How can a binder grip a surface that mixes exposed charges with small nonpolar patches? Covering a charged side chain costs it water unless a polar partner compensates, while small nonpolar groups reward only a close fit. That is the problem posed by the copper chaperone CopZ from Streptomycetaceae, and the binder here is a nanobody. Structures are modelled, and the verdict on whether a substitution strengthens, weakens or maintains binding comes from computation, not experiment.

Target sequence: MPATTYAVSGMSCGHCKATLTKVIGALDGVSGVEVDLDTGRVTVTGAAEPDDAAIAEVVDEAGYELTGRV

Starting nanobody: QVQLQESGGGLVQAGGSLRLSCAASGQTDSIYTMGWFRQAPGKEREFVALITIRRGRTYYADSVQGRFTISRDNAETTVYLQMNSLKPEDTAVYYCAASATVAYLLRGTDAYWGQGTQVTVSS

Backbone model:
């Protein structure tokens, strides 16, 4: 399964992982979400070419900021 | 500053349907997420569903996925919870909640709450 890693800022608490997993995991084509709180990175597994705009939207709505691909 | 008014609760037979409404009023310009929680007697309040106001993205608790649908009015200050295939386990007081972000809503931090509406599902 293809995977893409994003940098996300604003992840300051343990509940950030659960929230980001839920909002990103609900997007079409996403089969897995791994959140690394120590590095501020989120790895999205699923479609060969993820929709960066949709990921940015759900991250922003969650209260965080997608700063780019890693 | 924000008032939430729920309506639509009641008594229904198992397998039936109900539709809850929640109208937001007051200073709503910083409210971007609305949703529903429920609390059965002797249990902790649990998340049911939420919707983001601008984009209309929806999220559900596993226990209601496929049976409940959250939606919003095009005027954007009212949300609805359509509850289908109701089970006695769905019996609870249902609370409307509103907040600025999905994270705040899911935690209940910095959220506004309605008074609650009773849903009772008889067998």
């Amino acid at each position: 399964m293809p995977a893409t890693t994003y940098a996300v800022s604003g992840m300051s608490c343990g509940h950030c992982k659960a929230t980001l997993t839920k909002v990103i995991g609900a997007l079409d084509g996403v089969s897995g979400v791994e959140v690394d709180l120590d590095t501020g990175r989120v790895t999205v597994t699923g479609a060969a070419e993820p929709d960066d705009a949709a990921i940015a939207e759900v991250v922003d709505e969650a209260g965080y900021e997608l700063t780019g691909r890693v | 500053q924000v008032q939430l008014q729920e309506s639509g609760g009641g008594l229904v037979q198992a397998g039936g349907s109900l539709r809850l409404s929640c109208a937001a009023s007051g200073q709503t310009d910083s409210i971007y997420t609305m949703g529903w929680f429920r609390q059965a007697p002797g249990k902790e309040r649990e998340f049911v569903a939420l919707i983001t106001i601008r984009r209309g993205r929806t999220y559900y608790a596993d226990s209601v996925q496929g049976r409940f649908t959250i939606s919003r009015d095009n005027a954007e200050t009212t949300v609805y919870l359509q509850m289908n295939s109701l089970k006695p386990e769905d019996t609870a007081v249902y609370y409307c909640a509103a907040s600025a972000t999905v994270a705040y809503l899911l935690r209940g931090t910095d959220a506004y709450w309605g008074q609650g509406t009773q849903v009772t599902v008889s067998s």

Numbering is sequential along each chain, not by an antibody scheme. The target's site is largely helical, with acidic E57 and E61, basic K22, polar H15 and T19, and nonpolar V23, A26, V58 and A62, next to loop residues G63 and Y64. The nanobody meets it mainly through its CDR2 and CDR3 loops. Each variant is compared with the parent, the best design so far. Substitutions are always in the binder.

What happens with Y59L in CDR2 and T101S in CDR3?

Result: the variant comes out far behind in the prediction. In the parent, Y59 lies against the target's K22, V23 and A26, and T101 against A62 and G63. Both replacements are smaller and may cover less surface, but the variant has no reliable pose from which to read new contacts.

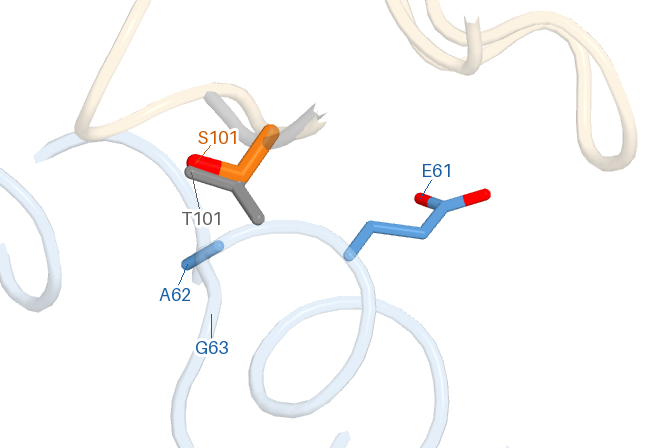
T101S laid onto the parent's pose near E61, A62 and G63, with the old side chain gray, the new one orange and target residues blue. Each close-up shows one of several predicted models, with close polar atoms joined by dashes; a bond that most other predictions lack is treated as absent in the text.

How do R55E in CDR2 and A103G in CDR3 fare?

Result: the predicted effect is strongly negative, with no dependable pose. Binder R55 forms a salt bridge with target E57 and touches E61, so glutamate probably brings repulsion. Glycine removes the methyl that meets target Y64 and may loosen a backbone that hydrogen-bonds to A62.

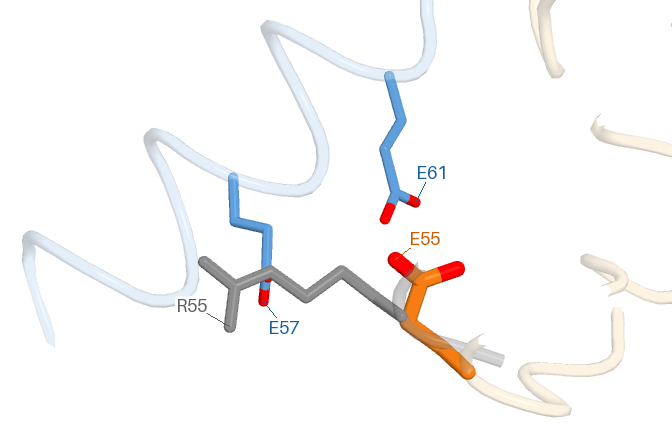
R55E beside target E57 and E61.

What about Y59I with the CDR3 substitution L106P?

Result: this pair falls far behind in the prediction and cannot be placed with confidence. Isoleucine lacks tyrosine's broad face for the target's K22, V23 and A26. Binder L106 only grazes target T19 and K22, but proline could reshape the loop.

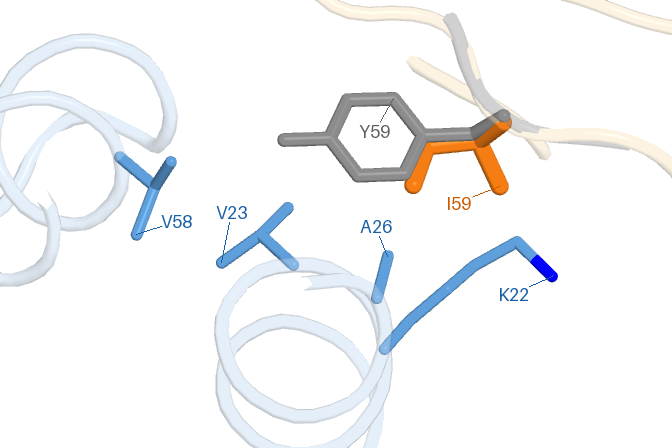
Y59I on the parent's pose, near target K22, V23, A26 and V58.

What do T52S and R57L, both in CDR2, do?

Result: the predicted effect is large and negative, and the pose is uncertain. Binder R57 makes salt bridges with target E57 and E61 while resting on V58, and leucine cannot pair with those acids. Serine keeps the hydroxyl with which T52 hydrogen-bonds to E61, but loses a methyl.

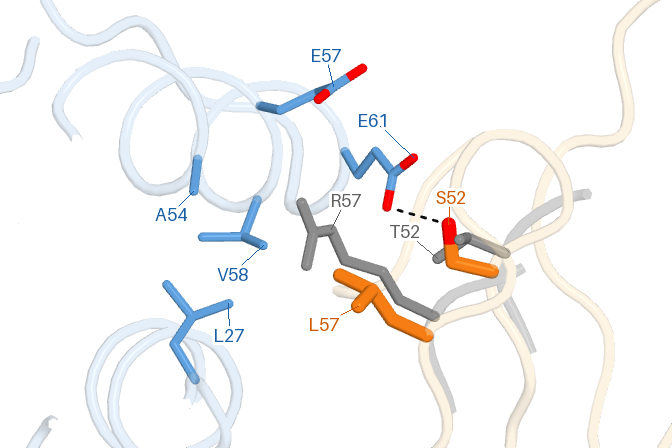
R57L and T52S near target E57, V58 and E61.

How does Y59F combine with A103Y?

Result: the variant comes out far behind, with no convincing predicted pose. Phenylalanine removes only a hydroxyl, whereas tyrosine at 103 adds a whole ring where alanine sits against target Y64. Crowding is plausible, though the two changes cannot be separated.

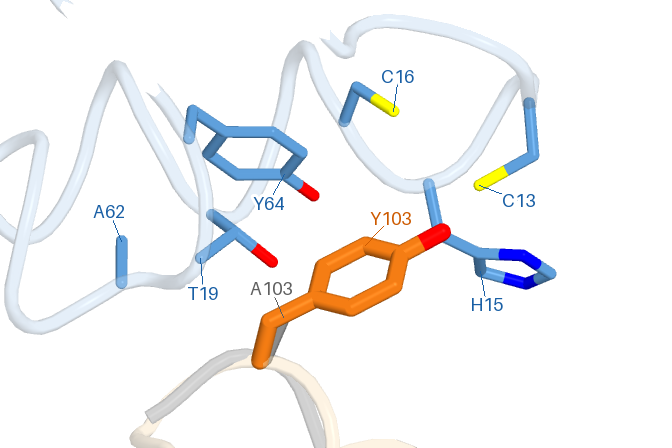
A103Y on the parent's pose, near target H15, T19, A62 and Y64.

What follows from T52L and L106I?

Result: the prediction puts them far behind the parent and offers no firm pose. Leucine at 52 cannot hydrogen-bond to target E61 and may leave that acid against a nonpolar group. The change at 106 is chemically milder and affects a marginal contact.

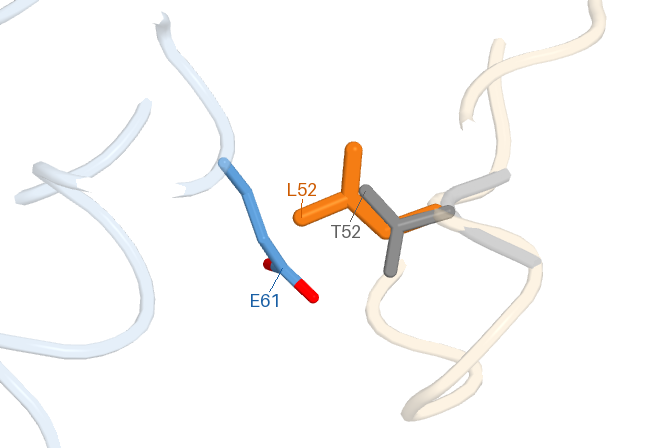
T52L on the parent's pose, beside target E61.

What is the effect of V102D and R107N in CDR3?

Result: the predicted effect is strongly negative, and the binder's placement is unclear. Binder V102 nestles against target E61 and A62, with a backbone hydrogen bond to E61. Aspartate would bring a negative charge next to that acid. Asparagine shortens the side chain that rests on target H15.

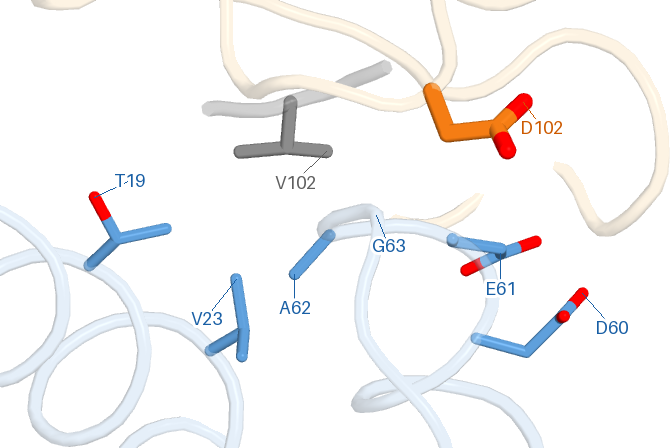
V102D on the parent's pose, near target T19, V23, E61 and A62.

How does Y59N fare alongside R107L?

Result: far behind in the prediction, without a trustworthy pose. Small, polar asparagine seems a poor cover for the target's nonpolar V23 and A26. Leucine's fit against target H15 remains unknown.

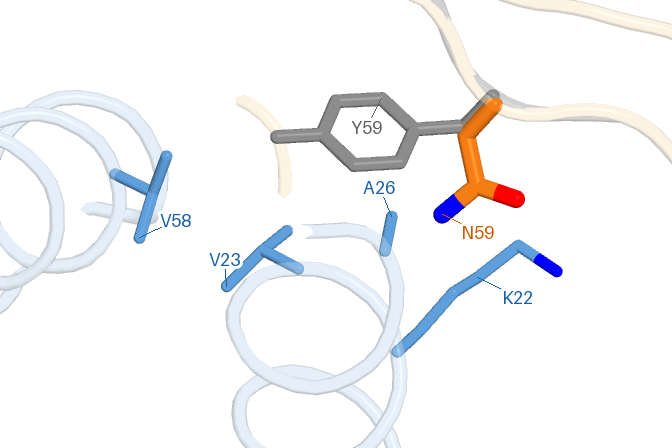
Y59N on the parent's pose, near target K22, V23, A26 and V58.

What if R57L is paired with T101I?

Result: the predicted effect is heavily negative, and no pose is well supported. Leucine again gives up the salt bridges to target E57 and E61, which suggests a shared cause with the earlier R57L variant. Isoleucine also removes a polar group beside target A62 and G63.

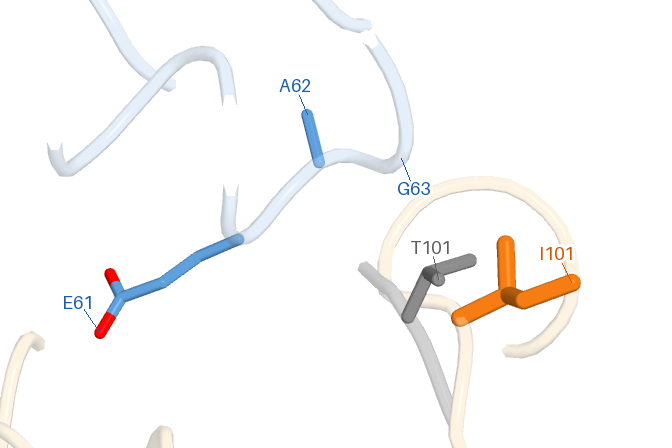
T101I on the parent's pose, near target E61, A62 and G63.

What happens when CDR2 takes T52Y, R55H, R57H and Y59M together?

Result: the variant lands far behind in the prediction, with its pose unresolved. Histidines are shorter than arginines and mostly neutral, so they probably pair poorly with target E57 and E61. Tyrosine adds bulk at E61, and methionine removes the ring over V23 and A26.

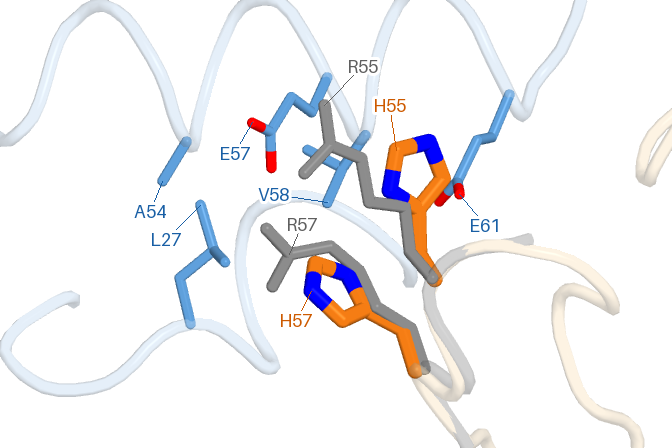
R57H and R55H on the parent's pose, near target E57, V58 and E61.

What does T52L do in the company of R107P?

Result: the predicted effect is strongly negative, leaving no credible pose. The side-chain hydrogen bond to target E61 is again impossible, and proline may distort CDR3 near target H15.

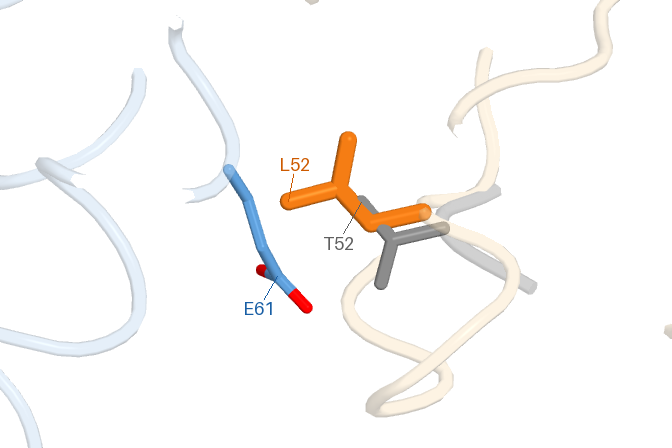
T52L on the parent's pose, next to target E61.

How do R55D and R107Y compare with the parent?

Result: they come out behind in the prediction, by a plain margin, and the pose is unreliable. Aspartate at 55, like glutamate, would face the like charges of target E57 and E61. Whether tyrosine suits target H15 cannot be read from this pair.

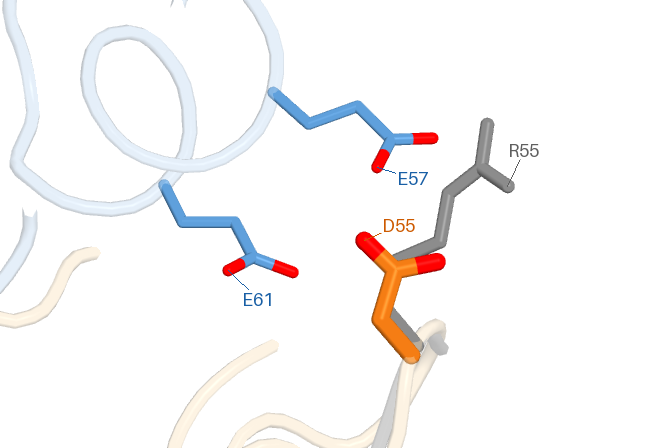
R55D beside target E57 and E61.

What about T52R with R57Y?

Result: the prediction places this variant far behind and settles on no pose. In effect, the positive charge moves from 57 to 52. Tyrosine cannot form salt bridges with target E57 and E61, and a long arginine may not fit where threonine meets E61.

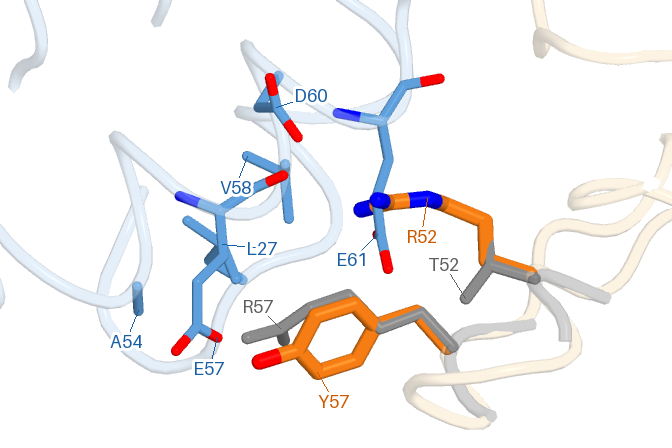
T52R and R57Y on the parent's pose, near target E57, V58 and E61.

What comes of A103T and R107A?

Result: the variant comes out ahead in the prediction and becomes the parent. Binder T103 keeps alanine's backbone hydrogen bond to target A62 and its contact with Y64. It adds packing on T19 and hydrogen bonds to Y64 and the A62 backbone. A107 still touches target H15, so that contact does not need arginine. Binder V102 gains contact with target T19 and loses it with A62. Threonine's compact, hydroxyl-bearing side chain plausibly explains the gain, although neither substitution is tested alone.

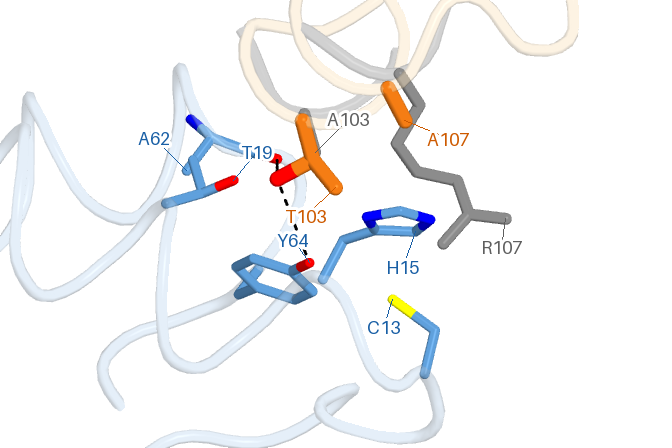
A103T and R107A near target H15, T19, A62 and Y64.

On this parent, what do D29S in CDR1 and T101N do?

Result: the predicted effect is positive, and both are carried forward. Binder N101 lies on target A62 and G63 just as threonine does, and position 29 has no steady target contact before or after. The contacts do not explain the gain.

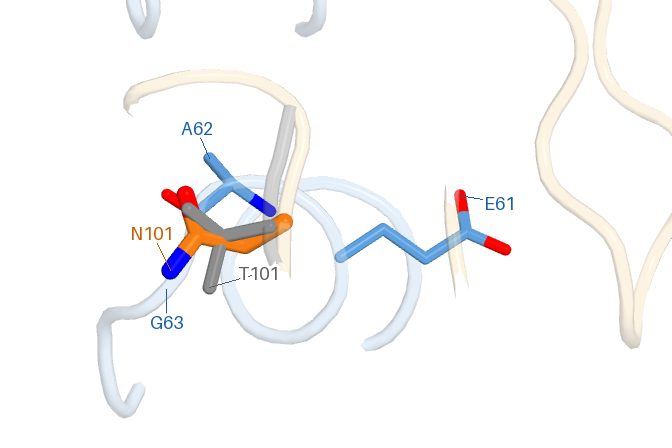
T101N near target E61, A62 and G63.

How do R55Y and V102L fare?

Result: they come out behind in the prediction, so the parent stays. In this parent, R55 forms salt bridges with both target E57 and E61. Y55 replaces them with packing on E57, D60 and E61 and a backbone hydrogen bond to E61. L102 keeps its backbone bond to E61 but trades target T19 for V23 and A62. Elsewhere, binder R54 gains a salt bridge to D60, while binder R57 loses its bridge to E61. The bulkier side chains may disturb that pairing, a reminder that new contacts can come at a price.

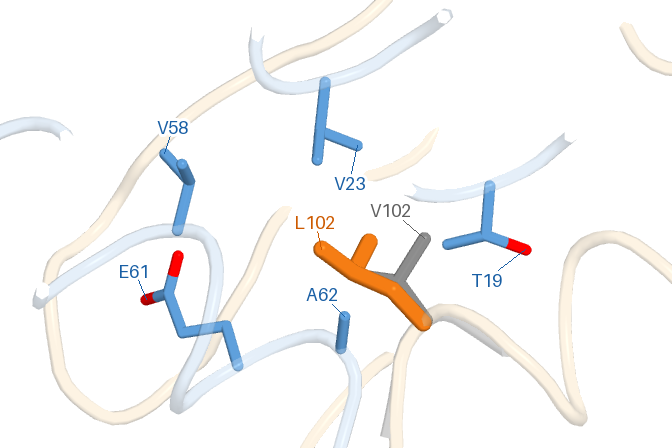
V102L near target T19, V23, V58, E61 and A62.

What happens with R55V plus S99A, G108Q and A111S in CDR3?

Result: the predicted effect is positive, and this variant becomes the parent. Binder V55 still rests on target E57 and E61 without salt bridges, so a positive charge there is evidently dispensable. Positions 99, 108 and 111 make no steady target contact in either form. They might influence loop shape, but the contacts do not show which substitution helps.

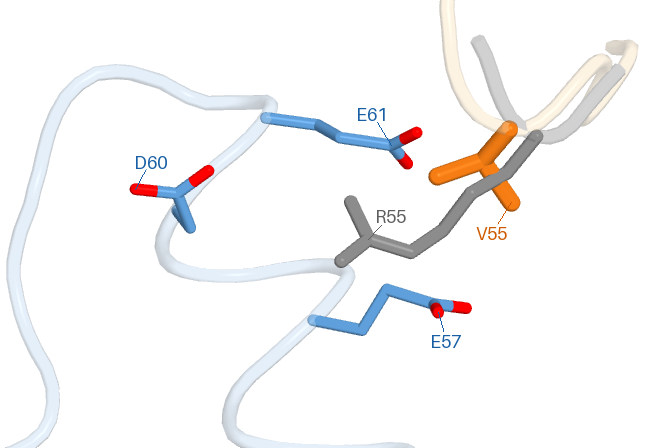
R55V near target E57, D60 and E61.

That variant is the best overall, carrying D29S, R55V, S99A, T101N, A103T, R107A, G108Q and A111S. It comes out far ahead of the starting nanobody in the prediction, though its modelled interface is only moderately confident.

Final nanobody: QVQLQESGGGLVQAGGSLRLSCAASGQTSSIYTMGWFRQAPGKEREFVALITIRVGRTYYADSVQGRFTISRDNAETTVYLQMNSLKPEDTAVYYCAAAANVTYLLAQTDSYWGQGTQVTVSS

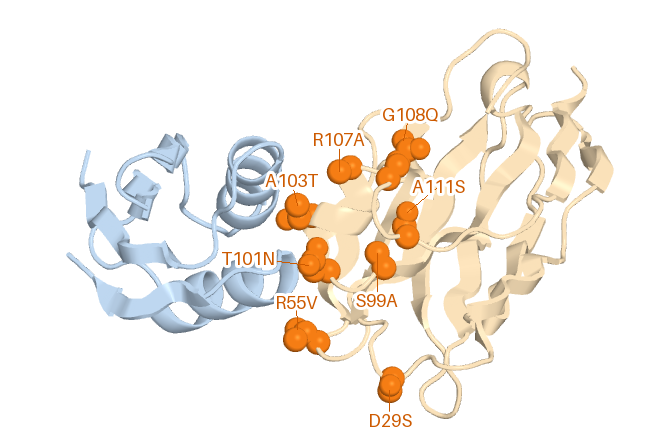
The final complex, with the target pale blue, the binder pale orange and side chains that differ from the start as orange spheres.

So what does this target want? Because substitutions always come in groups, the preferences are inferences. In CDR2, the predictions favor arginine at 57 to pair with target E57 and E61, threonine at 52 to hydrogen-bond to E61, and tyrosine at 59 to cover V23 and A26. Every variant altering one of these comes out far behind. Position 55 accepts a compact, neutral valine against the acids.

In CDR3, the predictions favor asparagine at 101 over target A62 and G63, valine at 102 with its backbone bonded to E61, and threonine at 103, hydrogen-bonded to A62 and Y64 and packed against H15, T19 and Y64. Leucine at 106 rests on K22, and alanine at 107 suffices against H15. The predictions argue against acidic side chains at 55 or 102, extra bulk at 52 or 102, glycine or a large ring at 103, and proline at 106 or 107.